# Reading a nanobody interface on a MerR regulator

An arginine on one helix of the target lies among charged, aromatic and aliphatic side chains from all three of a nanobody's binding loops. That target is a MerR-family transcriptional regulator from Aeromicrobium, possibly just one domain of it. Every structure and every change in binding described here comes from computation, with nothing measured.

Target sequence: MKVSELSRRTGVSIHRLRRWEAAGLVQAHRDGRGVRHFDDAAVRVVTFVAMARDLGFGLDRIGRIAPGYAAGRVSIDEYVGHLQTRLTEIDAQIAELQEQRRRVVDHVAWFDARRPHPLEESP

Starting nanobody: QVQLQESGGGLVQPGGSLRLSCAASGTDIILADLGWYRQAPGKERELVASIFMFGKTNYAESVEGRFTISRDNVKNTLYLQMNSLKPEDTAMYYCRDLFSGSWGQGTQVTVSS

Co-folded model of the target and the binder:
């Protein structure tokens, strides 16, 4: 199928599909007229990549998982393991953002404590 | 070993409906990536619809809005509900396990006035 049909079927933009092809995550071939085509298997692979990207997996990690997915060799326990690792990373990111938020709050308080009082402002 | 058995094909008038079934064994359909393909005389097999893990589906442009792929985990069966059938939908329809590459034997759908 052409890239436009693959895009339509999967909901993944043509720009993303070309990027993922360039990264080796999905394979295309050229026909006798030089037009880029994808096998039907590409629909399955692209759908998997899109779901993994939505969950925040990086392309390098997806590239390591995708061959096993494509071959049907990834067990439920392996999928759960990858997802639990991603949850741990998300929890760490939440904690980091909460700490950053606290630092911002402290900076606001520092400046608020140094505001001129209304009685001290020049008219 | 994955085994697939299609049924539900037949002769129908334009605008009619059919539901194809694909009984699966040797795989748990809830975890499977499955597809319906069709092959018209003199043409290559075409991927019509797929259903993936987590219920993600896709359709060929020519059937979108008219066909619905679904599965019944209790019966371990894949379905293709085909509505508003057109003569160009005439083909042998196959289900396929996209992991193993296994094919069913096919069921004929003929749309003719």

Numbering runs sequentially along each chain, without an antibody scheme. The arginine is target R44, met by binder D33, F52, L98 and F99. Each round mutates the baseline, the best design so far, which is replaced only when outperformed.

## Round 1

What happens with M53I/F54Y/L98I?

Prediction: The variant underperforms badly in silico. In the baseline, CDR2 residues M53 and F54 rest against target Y69/Y79 and M51 respectively, while CDR3's L98 leans on target R44. The variant has no reliable placement, so we cannot apportion blame between the β-branched isoleucines and the added hydroxyl.

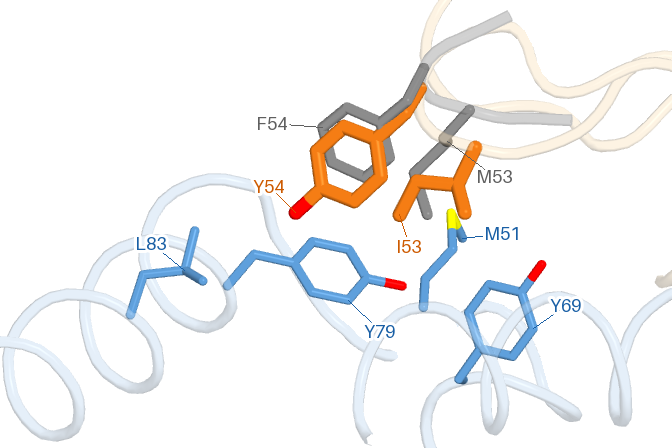
M53I and F54Y near target M51, Y69, Y79 and L83, with old side chains gray, new ones orange and target residues blue. The close-ups each come from a single predicted structure, whose polar contacts are dashed; the text follows the consensus of the predictions, so the two can differ.

## Round 2

How does N58D, in CDR2, fare?

Prediction: It is disfavored by the calculation. Aspartate keeps the asparagine's contacts with target R9 and V43 and adds a salt bridge to R9, while binder D33 settles closer against target Y69. These gains do not explain the decline, though stripping water from a charge can offset an ion pair.

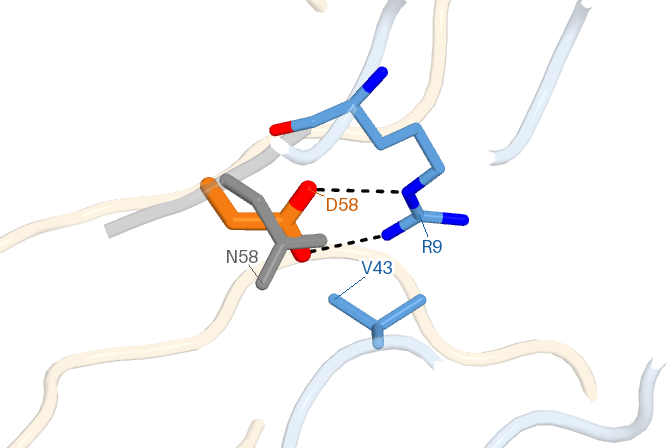
N58D beside target R9 and V43.

## Round 3

What does M53F do?

Prediction: The modelled interface improves, and M53F enters the baseline. Phenylalanine meets the same target tyrosines as methionine, Y69 and Y79, and a rigid ring plausibly fits them better than a flexible chain. Binder F54 now also reaches target T47 and F48, and binder D33 lies against Y69, although binder K56 leaves target M51.

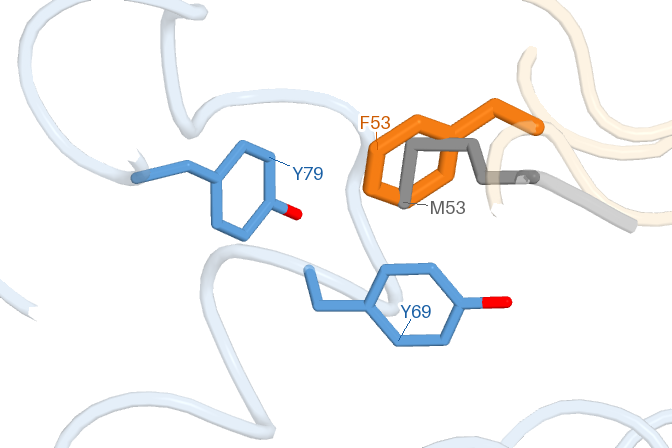
M53F with target Y69 and Y79.

## Round 4

What follows from A32N/F54P/T57P?

Prediction: The combination is expected to impair binding severely. Binder A32 has no lasting target contact and T57 only grazes target R9, but F54 covers target T47, F48, M51 and Y69. Prolines remove that ring and constrain CDR2, either of which might explain why no dependable complex emerges.

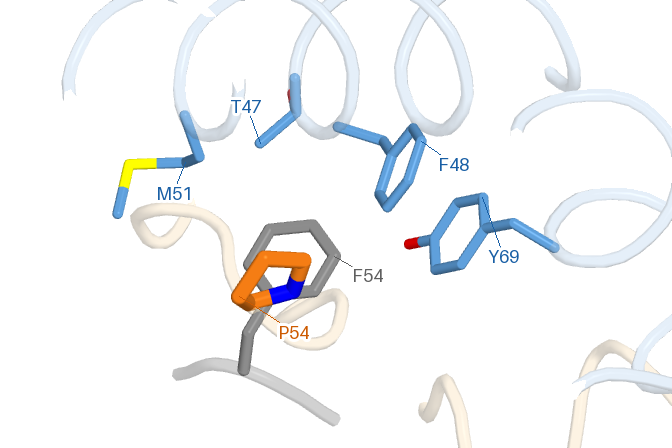
F54P near target T47, F48, M51 and Y69.

## Round 5

How does F54W/N58Y/L98W compare?

Prediction: It is strongly disfavored by the calculation. All three side chains grow: one on the target's M51 patch, one that hydrogen-bonds to target R9, and one against target R44. Crowding is plausible, but the model cannot place the variant with confidence.

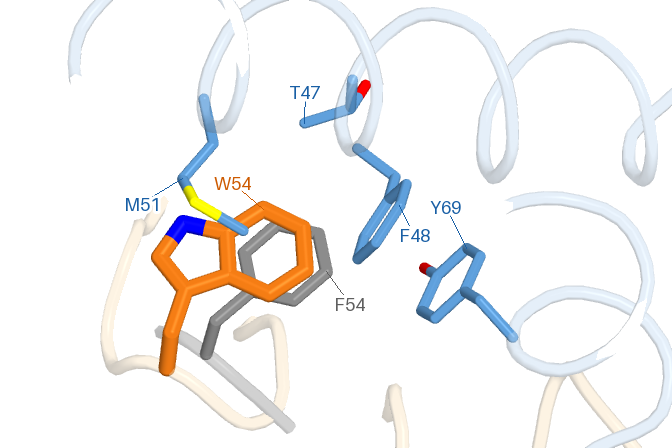
F54W against target T47, F48, M51 and Y69.

## Round 6

What about L31M/F52K/F99W?

Prediction: The modelled interface deteriorates sharply, leaving no trustworthy pose. In the baseline, CDR1's L31 touches target I76, F52 covers target V43, R44 and T47, and F99 meets target R44, Y69 and G72. Lysine would bring a positive charge beside R44, a reasonable suspect that this round does not isolate.

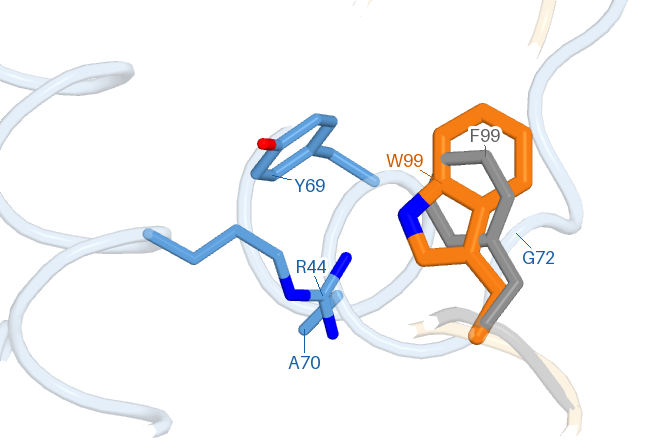
F99W, laid onto the baseline pose, with target R44, Y69, A70 and G72.

## Round 7

What does F54W do alone?

Prediction: It underperforms in silico. Tryptophan touches the same target residues as phenylalanine: T47, F48, M51 and Y69. The contacts leave the loss unexplained, though the larger ring may fit less comfortably in this particular pose.

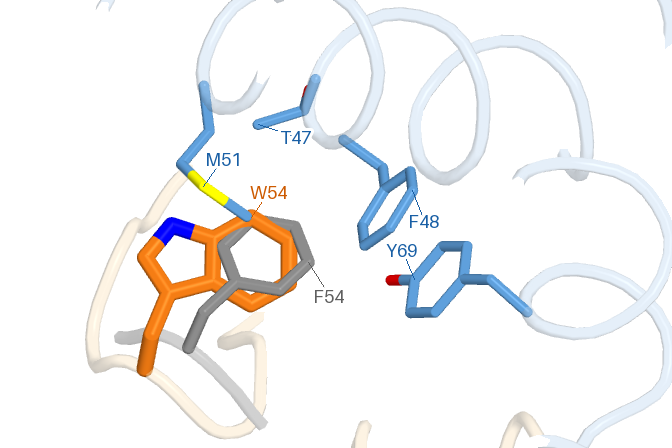
F54W amid target T47, F48, M51 and Y69.

## Round 8

How does N58D behave with binder F53 present?

Prediction: Modelled binding is essentially unchanged, and the baseline stands. Position 58 trades a hydrogen bond to target R9 for a salt bridge and still touches target V43. On neither background does this ion pair bring a predicted advantage.

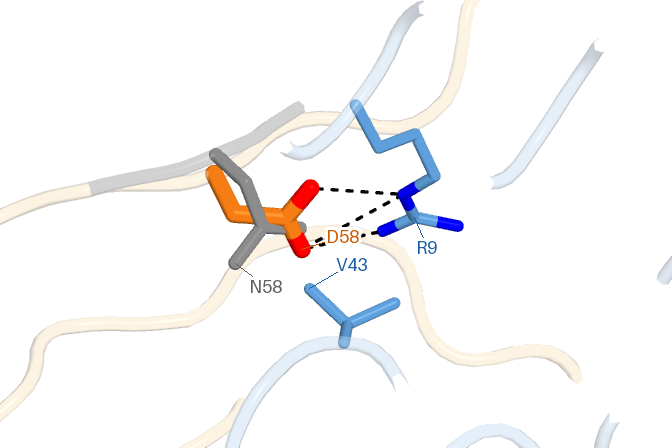
N58D next to target R9 and V43.

## Round 9

What is the effect of D33S, in CDR1?

Prediction: This single mutation is predicted to impair binding greatly. Binder D33 forms a salt bridge with target R44 and a hydrogen bond with target Y69. Serine is shorter and neutral, and the variant finds no convincing position, suggesting that the carboxylate anchors the complex.

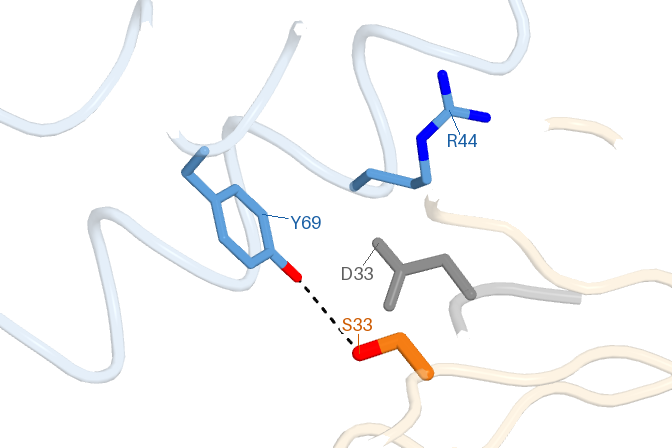
D33S with target R44 and Y69.

## Round 10

Where does F54L/T57V/L98E lead?

Prediction: It underperforms by a wide margin in silico, without a credible complex. Binder 54 loses its ring at the target's M51 patch, 57 loses its hydroxyl near target R9, and 98 turns acidic beside target R44. Glutamate might seem suited to arginine, but its own effect cannot be separated here.

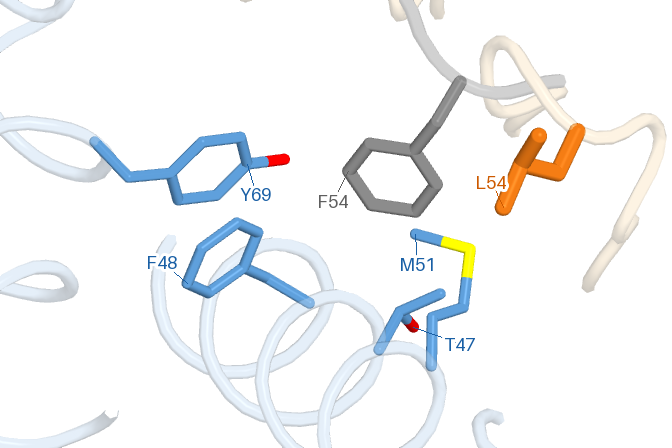
F54L near target T47, F48, M51 and Y69.

## Round 11

What do we expect of D33Y/F54Y/T57L?

Prediction: The calculation heavily disfavors it and yields no reliable arrangement. Tyrosine at binder 33 cannot form a salt bridge with target R44, so the result fits round 9. The hydroxyl at 54 and the leucine at 57 may also contribute.

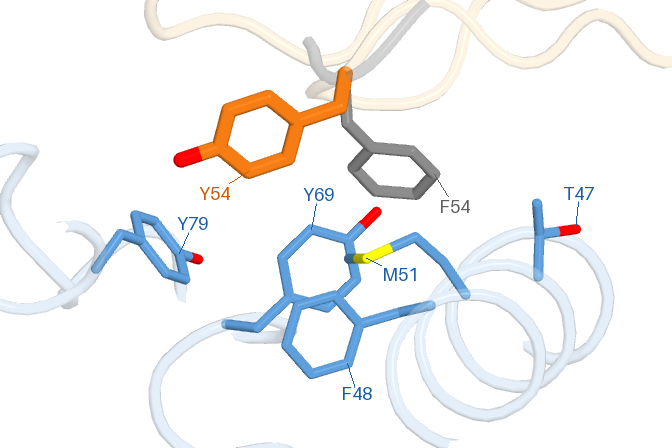
F54Y, overlaid on the baseline pose, with target T47, F48, M51, Y69 and Y79.

## Round 12

How does F52Q, in CDR2, turn out?

Prediction: The modelled interface deteriorates greatly. Glutamine stays against target R44 and T47 and hydrogen-bonds to the R44 backbone and target Y69, but leaves target V43. Binder E61 gains a salt bridge with target R8, while binder L47 and Y59 lose backbone hydrogen bonds to target R9 and R8, and binder N58 loses its packing against R9. The new polar contacts apparently cannot replace the ring's broad nonpolar face.

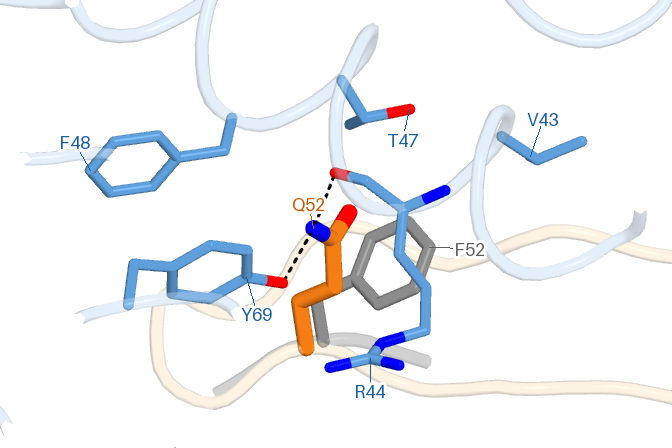
F52Q among target V43, R44, T47, F48 and Y69.

## Round 13

What comes of D33Q/K56L/L98E?

Prediction: A large loss of binding is predicted, and the pose is uncertain. Binder 33 loses its charge beside target R44, 98 gains one there, and 56, which touches target T47, becomes nonpolar. In this combination, an acid at 98 does not stand in for D33.

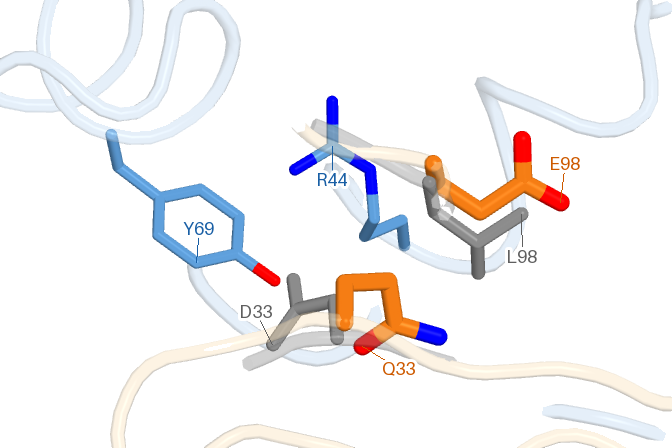
D33Q and L98E, superimposed on the baseline pose, with target R44 and Y69.

## Round 14

And D33M/F54W/F99Y?

Prediction: It underperforms drastically in silico. Methionine removes binder 33's salt bridge to target R44, while the rings at 54 and 99, both touching target Y69 in the baseline, grow. No secure placement results, as with every other variant lacking D33.

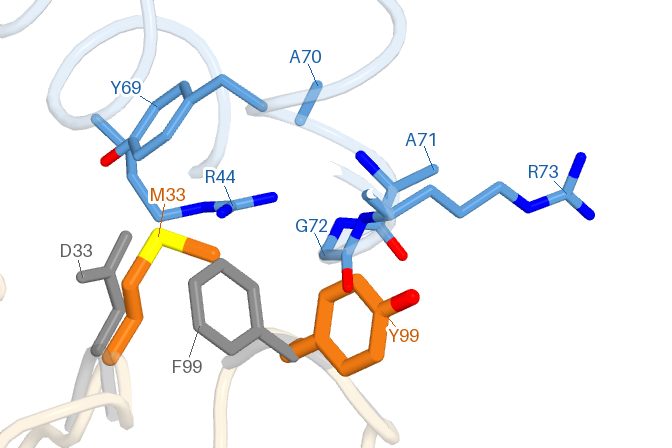
F99Y and D33M, laid onto the baseline pose, with target R44, Y69, A70, A71, G72 and R73.

## Round 15

What does S50E/F54W/F99G produce?

Prediction: It outperforms the baseline in silico, and all three mutations carry forward. CDR2's position 50, previously without a steady contact, forms a salt bridge with target R9. Binder W54 covers the same patch as F54, while G99 gives up the ring's contacts and only brushes target R44.

The pose shifts. Binder L31 gains target S75 and Y79, and binder R96 forms a salt bridge with target D40. Meanwhile binder L47 leaves target R9 and D40, and binder F52 leaves target V43. Since F54W alone is disfavored, context evidently matters. Removing the ring at 99 may permit the shift, but no single mutation can be credited.

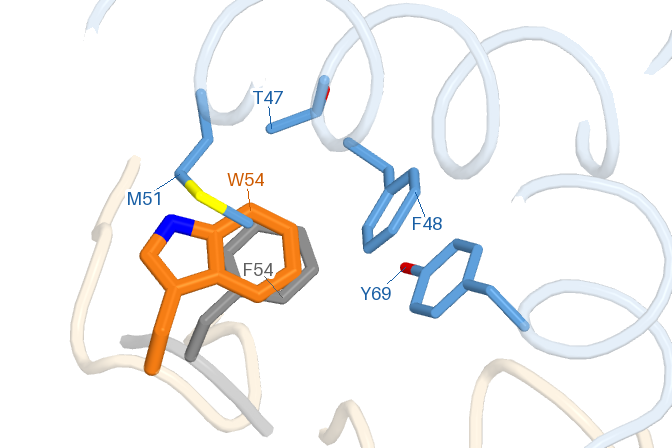
F54W with target T47, F48, M51 and Y69.

## Round 16

What happens with W54L?

Prediction: The mutation is predicted to impair binding markedly. Leucine retains target M51 but loses T47, F48 and Y69, and binder L31 slips off target S75. Binder F53 and K56 pick up target F48 and T47 respectively, seemingly too little to compensate. Leucine is probably too small to span this patch.

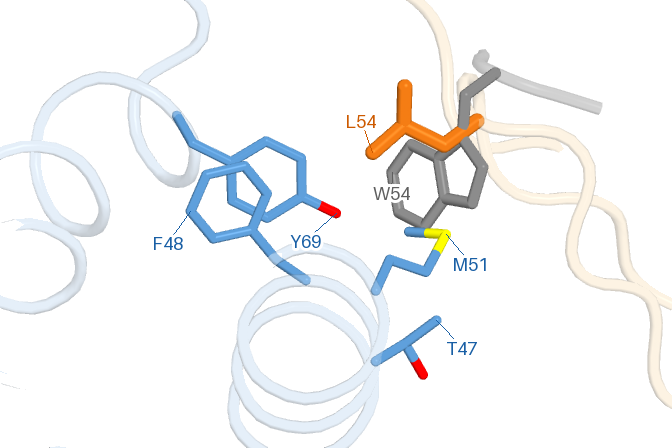
W54L beside target T47, F48, M51 and Y69.

## Round 17

How does L31N/F53L/G99D fare?

Prediction: It is sharply disfavored by the calculation, with no dependable pose. Binder 31 turns polar where leucine meets target S75, I76 and Y79, 53 loses its ring against target Y69 and Y79, and 99 gains an acid near target R44. Lost nonpolar packing is a plausible cause, but the mutations are not separated.

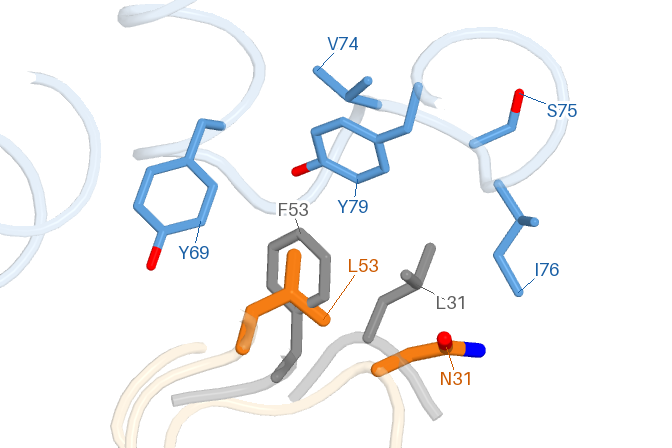
F53L and L31N with target Y69, V74, S75, I76 and Y79.

## What this target wants

The best design is that of round 15, carrying S50E/M53F/F54W/F99G. It far outperforms the start in silico, and its interface is modelled with confidence.

Final nanobody: QVQLQESGGGLVQPGGSLRLSCAASGTDIILADLGWYRQAPGKERELVAEIFFWGKTNYAESVEGRFTISRDNVKNTLYLQMNSLKPEDTAMYYCRDLGSGSWGQGTQVTVSS

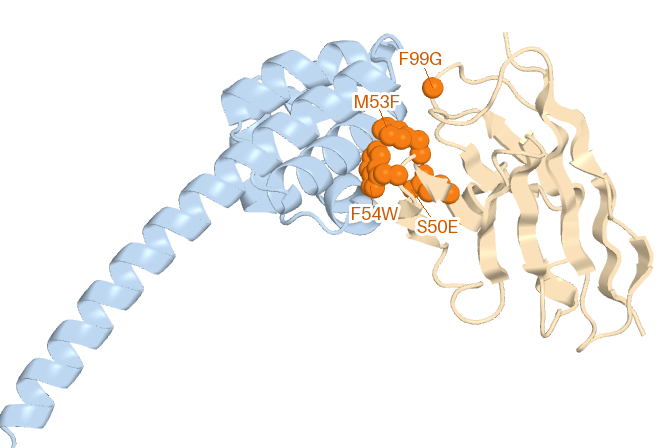
The whole final complex, target pale blue and binder pale orange, with side chains that differ from the start as orange spheres.

The predictions favor aspartate at binder 33, linking target R44 and Y69, and an aromatic run in CDR2. Binder F52 lies against target R44 and T47, F53 against Y69 and Y79, and a large ring at 54 spans T47, F48, M51 and Y69. Tryptophan there is favored only in the design that also has E50 and G99.

Around this core, binder L31 covers target S75, I76 and Y79, and binder L98 touches target R44. Salt bridges join binder E50 to target R9 and binder R96 to target D40. None of these four positions is tested alone.

The calculations argue against replacing binder D33, making 52 polar or shrinking 54. They also caution against assuming that an extra hydrogen bond or salt bridge helps, since neither Q52 nor D58 is predicted to improve binding.